Substitutions in a nanobody designed against an OmpA-like domain

The target is an OmpA-like domain-containing protein from Flavobacteriaceae, possibly represented here by a single domain.

Target sequence: MYFDFDRYNIRKDAAVELAKILVAMEEYPEIVINIESHTDQRGSEEYNEILSAKRAASTRSWLIENGIAVERLTAKGYGESQPLINCNEGDCSDDDHQLNRRSVFLVQE

Starting nanobody, numbered sequentially along the chain: QVQLQESGGGLVQAGGSLRLSCTASGRTSSLWLMGWFRQAPGKEREFVATVGSYSGSTDYADSVKGRFTISRDNAKNTVYLQMNSLKPEDTAVYYCAAPRSITIGGPNYPDYWGQGTQVTVSS

Predicted complex (target, then binder):
């Protein structure tokens, strides 16, 4: 069973959600964020590794362009290697694949 | 680490009101969302309400919209759940919860949970 805080408002506007992250980093200047991007398990592993790396890097670049210091941000793509639900041999719906397509923003310890 | 402590549960008559509190301690600057879940006897734990720690934006389960209000006091690292027009169906253990990250595109699963506080609504 998955619990989802924002199931009602998620994905209406990714730019709005990213802007909330920007505001938080501005208000709390000590926060360092690791950006981790993931794909679903469709397509080749190599393609998905490249795609997720580009997504993470683009997200990082957007934050830098909006004023966040480069040393406060890391970016890494994981391709399809860390799914929330494993679809390689199962019956996954489009909604299941969507669970795996995500970017995670972690406060560095 | 983050610790979450609930308070304010109890026994209340149908139609009544109750206010729950959840105080966070530890590395609270890492908490981007805080919210409430509940679990009734024999049922699965379900989402109730959430509030953004930085944005202040709120969201509610359909079953509580118009009756419950979530709010925050950042100076006290505390989130409140004001529960009005309570029904026997609201009887449950209420849990404060928070994820350790914020996720765009996918779900925000809680990583931190309080111990829970019992709310009982009598007819």
């Amino acid at each position: 069973m998955y619990f989802d805080f924002d199931r009602y408002n998620i994905r209406k506007d990714a730019a709005v959600e990213l802007a909330k992250i920007l505001v938080a980093m501005e208000e709390y200047p000590e926060i360092v964020i690791n950006i981790e991007s993931h794909t679903d398990q469709r397509g080749s592993e190599e393609y998905n590794e490249i795609l997720s790396a580009k997504r993470a890097a683009s997200t990082r670049s957007w934050l830098i362009e909006n004023g966040i210091a480069v040393e406060r941000l890391t970016a890494k793509g994981y391709g399809e290697s860390q799914p929330l639900i494993n679809c390689n041999e199962g019956d996954c719906s489009d909604d299941d694949h969507q669970l795996n397509r995500r970017s995670v923003f972690l406060v560095q310890e | 680490q983050v610790q979450l402590q609930e308070s304010g549960g109890g026994l209340v008559q149908a139609g009544g009101s109750l206010r729950l509190s959840c105080t966070a301690s530890g590395r609270t600057s890492s908490l981007w969302l805080m919210g409430w879940f509940r679990q009734a006897p024999g049922k699965e734990r379900e989402f109730v309400a959430t509030v953004g720690s930085y944005s202040g934006s709120t969201d509610y389960a359909d079953s509580v919209k118009g009756r419950f209000t979530i709010s925050r006091d950042n100076a006290k690292n505390t989130v409140y759940l004001q529960m009005n027009s309570l029904k026997p169906e609201d009887t449950a253990v209420y849990y404060c919860a928070a994820p350790r990250s914020i996720t765009i595109g996918g779900p925000n699963y809680p990583d931190y949970w309080g111990q829970g506080t019992q709310v009982t609504v009598s007819s």

All structures and binding outcomes described here are computed predictions, and none has been measured in an assay.

Incorporating Y54I and I104F into the starting nanobody is predicted to reduce affinity sharply. Originally, Y54 in CDR2 rests on target A24 and Y28, while I104 in CDR3 sits among target A14, E17, L18, I21 and F105 and pairs its backbone with target S103. The mutant cannot be placed reliably. Phenylalanine may overfill that pocket, although losing the ring at position 54 could also contribute.

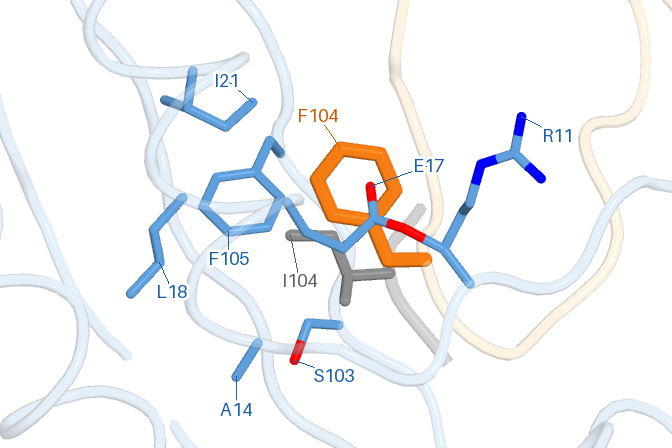
I104F is shown near target A14, L18, I21 and F105, with the old side chain gray, the new one orange and target residues blue. Throughout, dashed lines are the polar contacts of just the one model drawn; the text counts only contacts that most of the models share.

Consider A97V with P107Y, a pair predicted to hurt binding. Binder position 97 makes no steady contact with either side chain. At CDR3 position 107, tyrosine keeps target L99 but exchanges target L84 for R7. The nanobody shifts, and its S30, W32 and I102 lose target V107, A24 and I21, respectively, which plausibly outweighs the new contact.

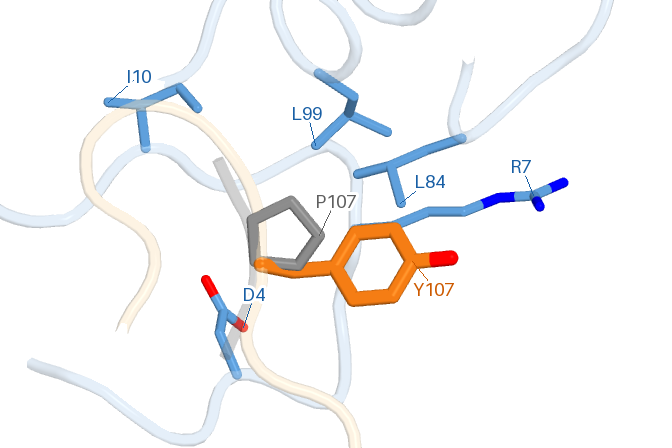
P107Y is shown with target R7, L84 and L99.

Owing to G105S and G106L, the modelled complex weakens greatly. In the current lead, still the starting design, the G105 backbone hydrogen-bonds to target Q98, and G106 grazes target L99, R101 and R102. No dependable binding mode emerges for the mutant. Glycine permits tight turns and close approach, and CDR3 may need these properties at one or both positions.

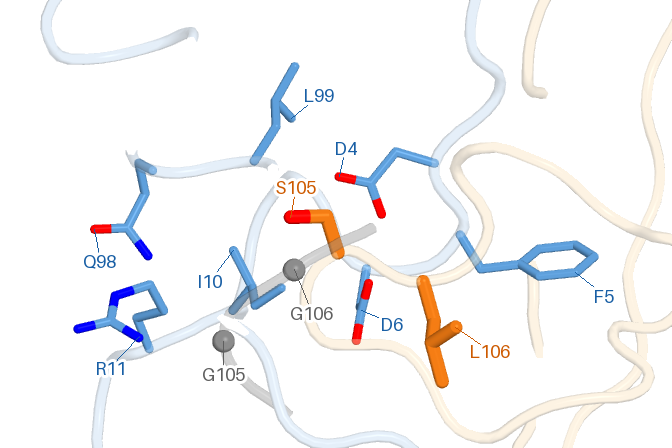
G105S and G106L are overlaid on the earlier pose, near target I10, Q98 and L99.

Introducing G35F and D59Y is expected to lower affinity severely. Neither G35 in CDR1 nor D59 in CDR2 steadily touches the target, so lost contacts do not explain why the mutant has no convincing pose. A large ring at either site might disturb the nanobody's own packing.

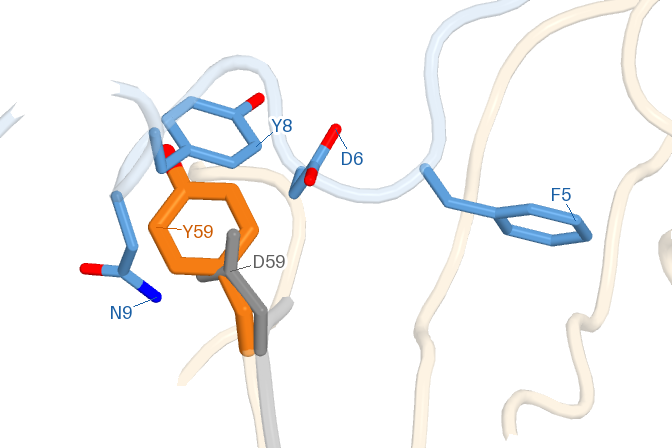
D59Y is overlaid on the earlier pose, near target F5, D6, Y8 and N9.

The next mutant, S101Y with G105R, greatly impairs predicted binding. Binder S101 lies against target L106 in the current lead, and G105 bonds through its backbone to target Q98. With both CDR3 residues enlarged, the placement becomes uncertain. Crowding at position 105 would fit the earlier serine result, but neither mutant isolates that position.

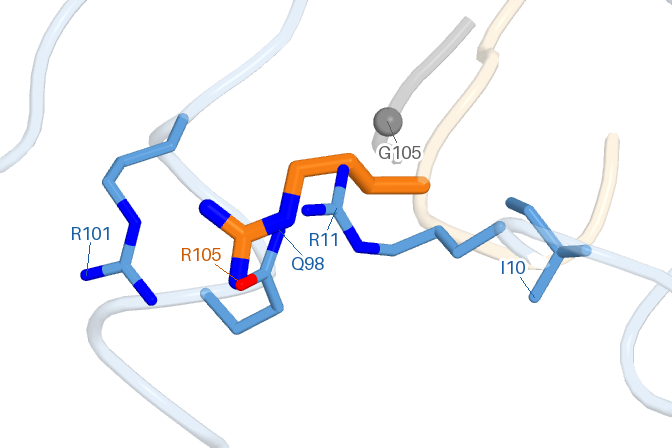
G105R is overlaid on the earlier pose, near target I10, R11, Q98 and R101.

With T50V and N108F, the computed complex becomes much weaker. Both substitutions replace polar side chains with nonpolar ones, in CDR2 and CDR3 respectively, and no reliable pose results. Neither original residue has a steady target partner, so the contacts leave this loss unexplained.

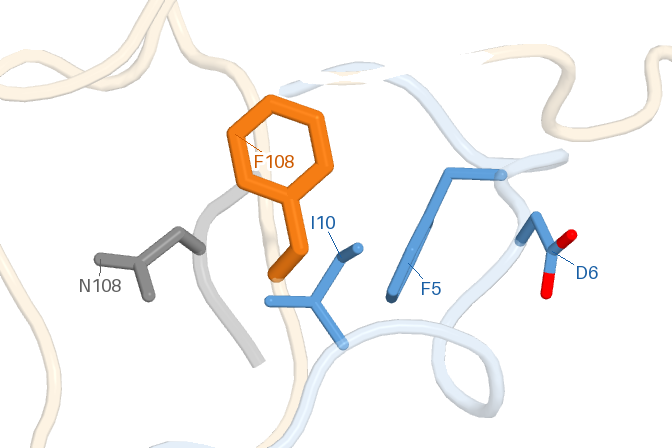
N108F is shown with target F5, D6 and I10.

Incorporating I102V and P110G is predicted to reduce affinity. In CDR3, valine preserves the packing and backbone hydrogen bond that I102 makes with target F105, but it is one carbon shorter and no longer reaches target I21. That loss is a plausible cause. Binder position 110 has no steady contact before or after, although glycine there could loosen the loop.

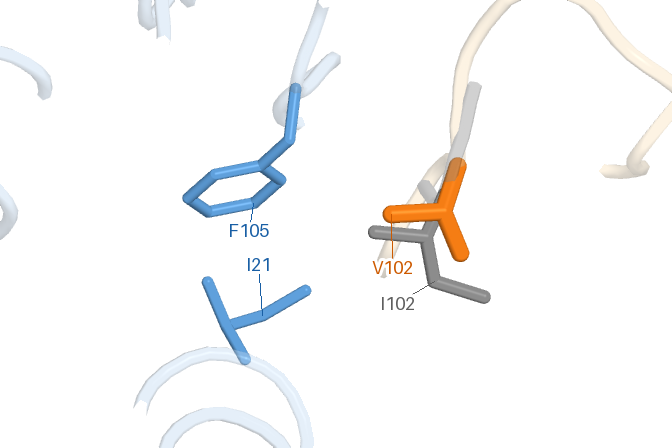
I102V is shown with target I21 and F105.

Consider next P107L with P110Y, which markedly harms modelled binding. Binder P107 sits against target L84 and L99, whereas P110 has no consistent partner, and the mutant cannot be positioned with confidence. Proline restricts the backbone, so replacing both may cost CDR3 the shape that fits this surface.

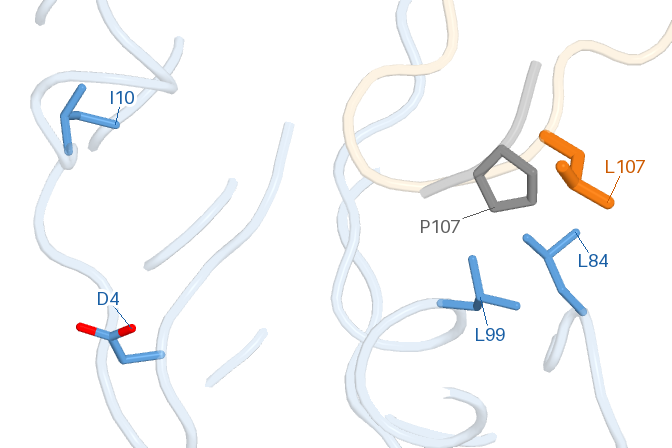
P107L is shown with target D4, I10, L84 and L99.

Owing to T50Y and I102Y, the predicted complex strengthens. Where T50 made no steady contact, Y50 packs against target F5 and D6 and hydrogen-bonds to D6. Binder Y102 retains target I21 and the backbone bond to target F105, and adds a hydrogen bond to target E17. Tyrosine seems suited to both sites, offering a ring to a nonpolar residue and a hydroxyl to a nearby acid. Binder N108 also gains a backbone pairing with target F5, and binder Y109 meets target D4. The credit cannot be divided, and both substitutions are carried forward in the current lead.

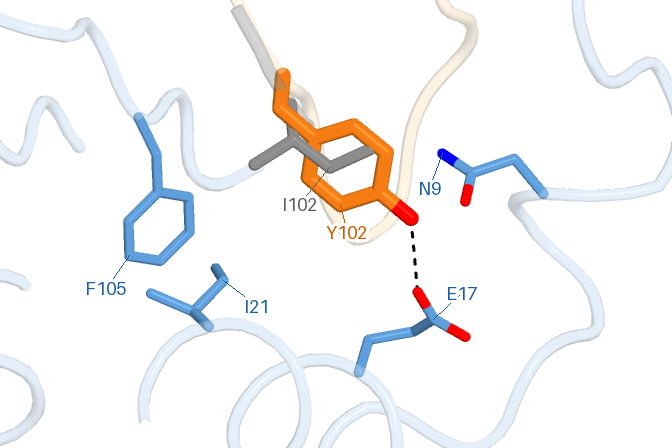
I102Y is shown with target N9, E17, I21 and F105.

Adding T103A and P110I is expected to cut affinity steeply. In the current lead, T103 lies against target R102 and bonds through its backbone to target N9, while P110 now rests on target F3 and F5. The mutant has no trustworthy pose, perhaps because alanine offers less packing surface or because isoleucine reshapes the end of CDR3.

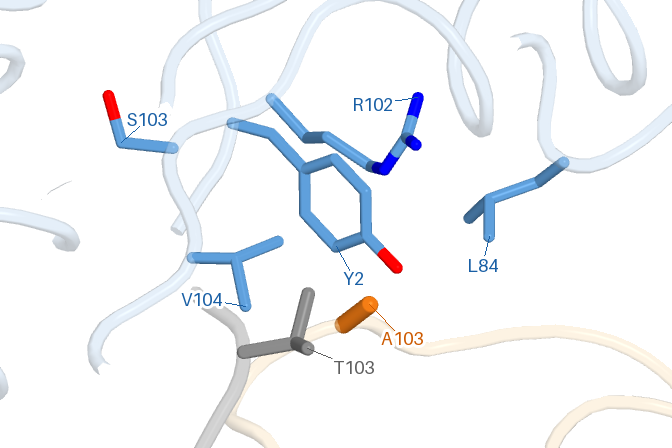
T103A is shown with target Y2, R102, S103 and V104.

The next pair, L33R and Y54M, hurts predicted binding. Methionine keeps the contacts of Y54 with target A24 and Y28, but arginine in CDR1 loses the hold of L33 on target F5. The pose moves, and framework F37 leaves target F3 and F5 while framework R45 leaves F3. Binder W32 gains target F105 and binder I104 gains target Y2, apparently without compensating. A charge beside the nonpolar F5 ring may be unfavorable, though it is not tested alone.

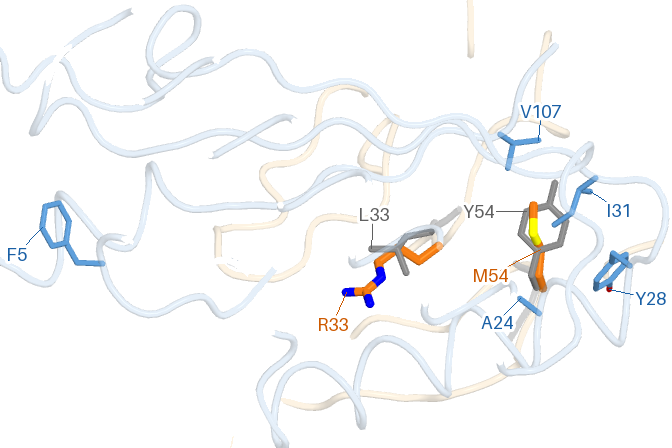
Y54M and L33R are shown with target F5, A24 and Y28.

With A97V and G105W, the modelled complex weakens drastically. Binder A97 now touches target F5, and G105 skims target I10, Q98, L99, R101 and R102. No credible placement is found after the change. Both sites may lack room for a larger residue, consistent with the earlier mutants at each.

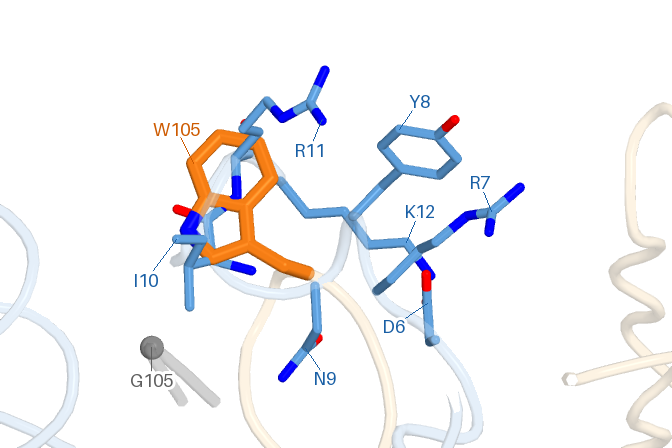
G105W is overlaid on the earlier pose, near target residues D6 through K12.

Incorporating Y50L and G106S is predicted to leave affinity about the same. Leucine gives up the contacts of Y50 with target F5 and D6, while serine settles against target L99 and R102, which glycine only brushed. The pose shifts, and binder F37 and R45 again lose their contacts with the target's phenylalanines. Gains and losses may cancel, and the current lead is retained.

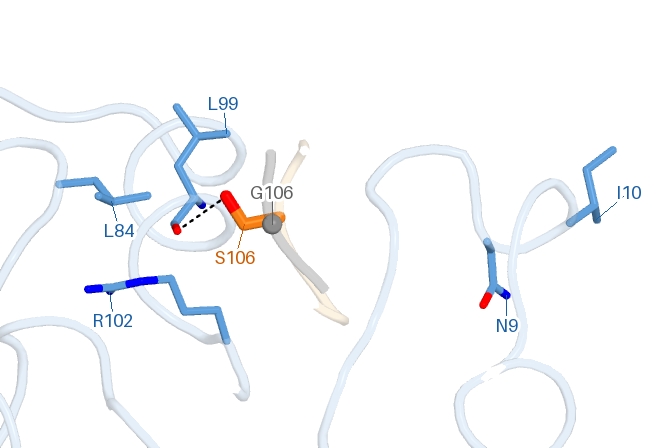
G106S is shown with target I10, L99 and R102.

Consider S55G with P99A, which helps predicted binding. In CDR2, G55 lightly approaches target E27 and Y28, where serine had no steady contact. In CDR3, A99 meets target F5 as proline did. The clearest gain lies elsewhere, as binder W32 now packs against target F105 and hydrogen-bonds to its backbone. The smaller, less constrained residues may let the loops settle more closely. Both substitutions join the current lead, their separate effects unresolved.

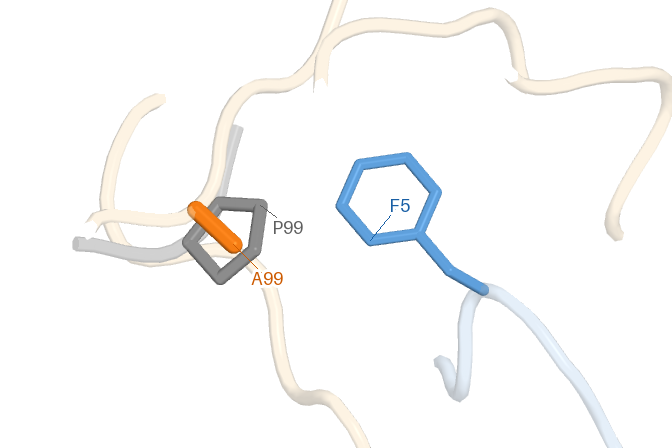
P99A is shown with target F5.

With Y54F and Y102I, the computed complex remains about as stable as before. Phenylalanine keeps target Y28, I31 and V107 and adds A24, suggesting that this patch needs no hydroxyl. Restoring I102 removes the hydrogen bond to target E17 but preserves contact with target I21 and backbone pairing with target F105, while binder I104 gains I21. Extra packing may offset the lost bond. Neither substitution is carried forward.

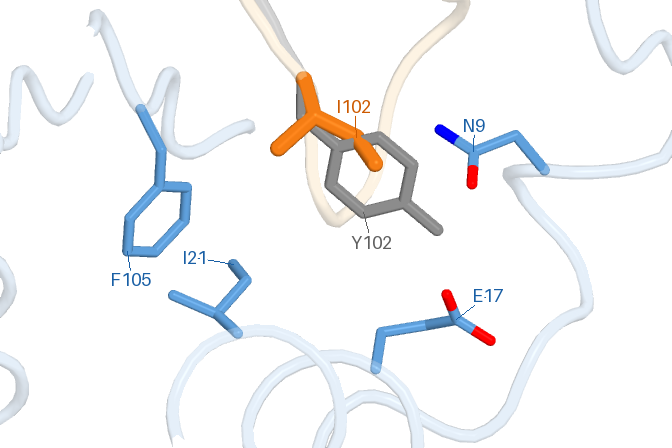
Y102I is shown with target N9, E17, I21 and F105.

Introducing S30E and G55P is expected to reduce affinity. In CDR1, S30 lies against target E109, so glutamate brings like charges together and probably causes repulsion. Proline moves the light contact of binder position 55 from target E27 and Y28 to K20 and A24, and binder W32 loses A24. Either substitution could contribute.

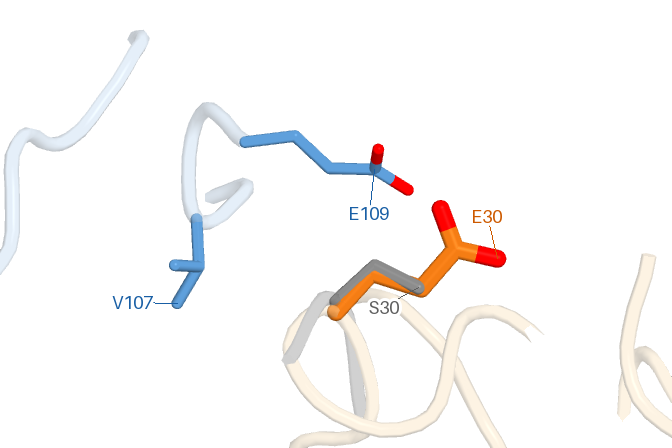
S30E is shown with target V107 and E109.

The pair S101W and T103H substantially harms predicted binding. Both larger CDR3 residues reach further, W101 adding target V104 to L106 and H103 adding target Y2 and V104 to R102, but the backbone bond to target N9 disappears. The nanobody shifts, bringing its I104 to target M1 and its Y109 to target L84. Meanwhile, binder W32, L33 and F37 lose their packing with target F105, F5 and F3, respectively. The added bulk seems to gain local contact by displacing the wider interface.

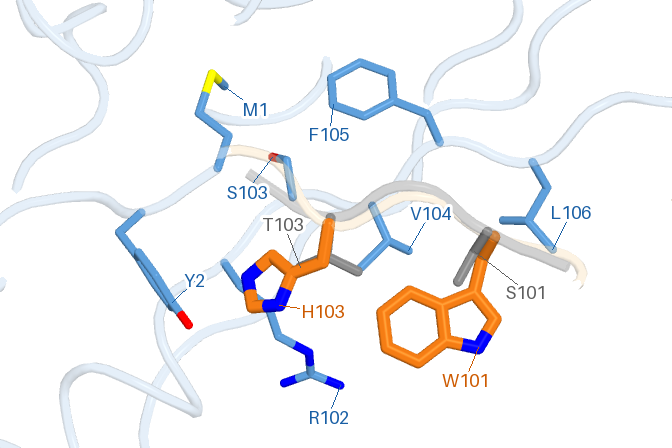
T103H and S101W are shown with target Y2, R102, V104 and L106.

The best design overall carries T50Y, S55G, P99A and I102Y. It is predicted to bind far better than the starting nanobody, with moderate confidence in the modelled interface.

Final sequence: QVQLQESGGGLVQAGGSLRLSCTASGRTSSLWLMGWFRQAPGKEREFVAYVGSYGGSTDYADSVKGRFTISRDNAKNTVYLQMNSLKPEDTAVYYCAAARSYTIGGPNYPDYWGQGTQVTVSS

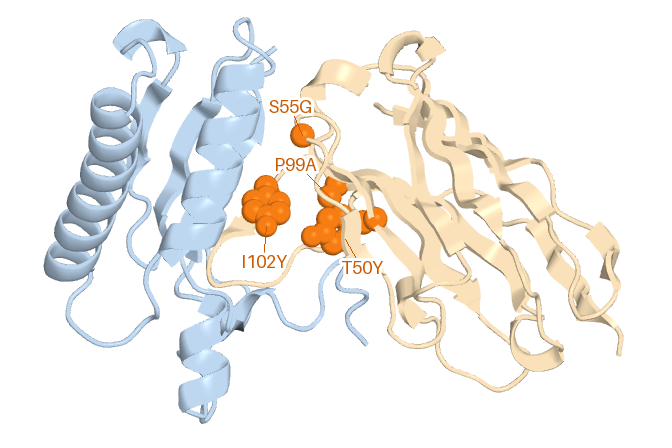
The whole final complex is shown with the target pale blue, the binder pale orange and side chains that differ from the start as orange spheres.

The predictions favor a binder whose CDR3 runs along the target strand, pairing the backbones of binder positions 102 and 104 with target F105 and S103. Position 102 suits tyrosine or isoleucine, both long enough to reach target I21, and I104 fits the pocket around target A14, L18 and F105. Binder W32 covers the nonpolar surface of target I21, A24, I33, F105 and V107, while tyrosine or phenylalanine at position 54 covers target Y28 and I31.

The favored design also surrounds target F3 and F5 with largely nonpolar surface, supplied by binder L33, Y50, A97, A99, Y109 and P110 and by framework F37, F47 and W113. Y50 adds contact with target D6, although leucine is tolerated there alongside G106S. Small residues are favored at binder positions 55, 97, 99, 101 and 106, with threonine at 103, glycine at 105 and proline at 107 and 110.

Because the substitutions come in pairs, the cautions are inferences. The predictions argue against extra bulk at binder positions 101 and 103 to 105, replacement of P107 or P110, an acid facing target E109, and a charged residue at position 33 beside target F5.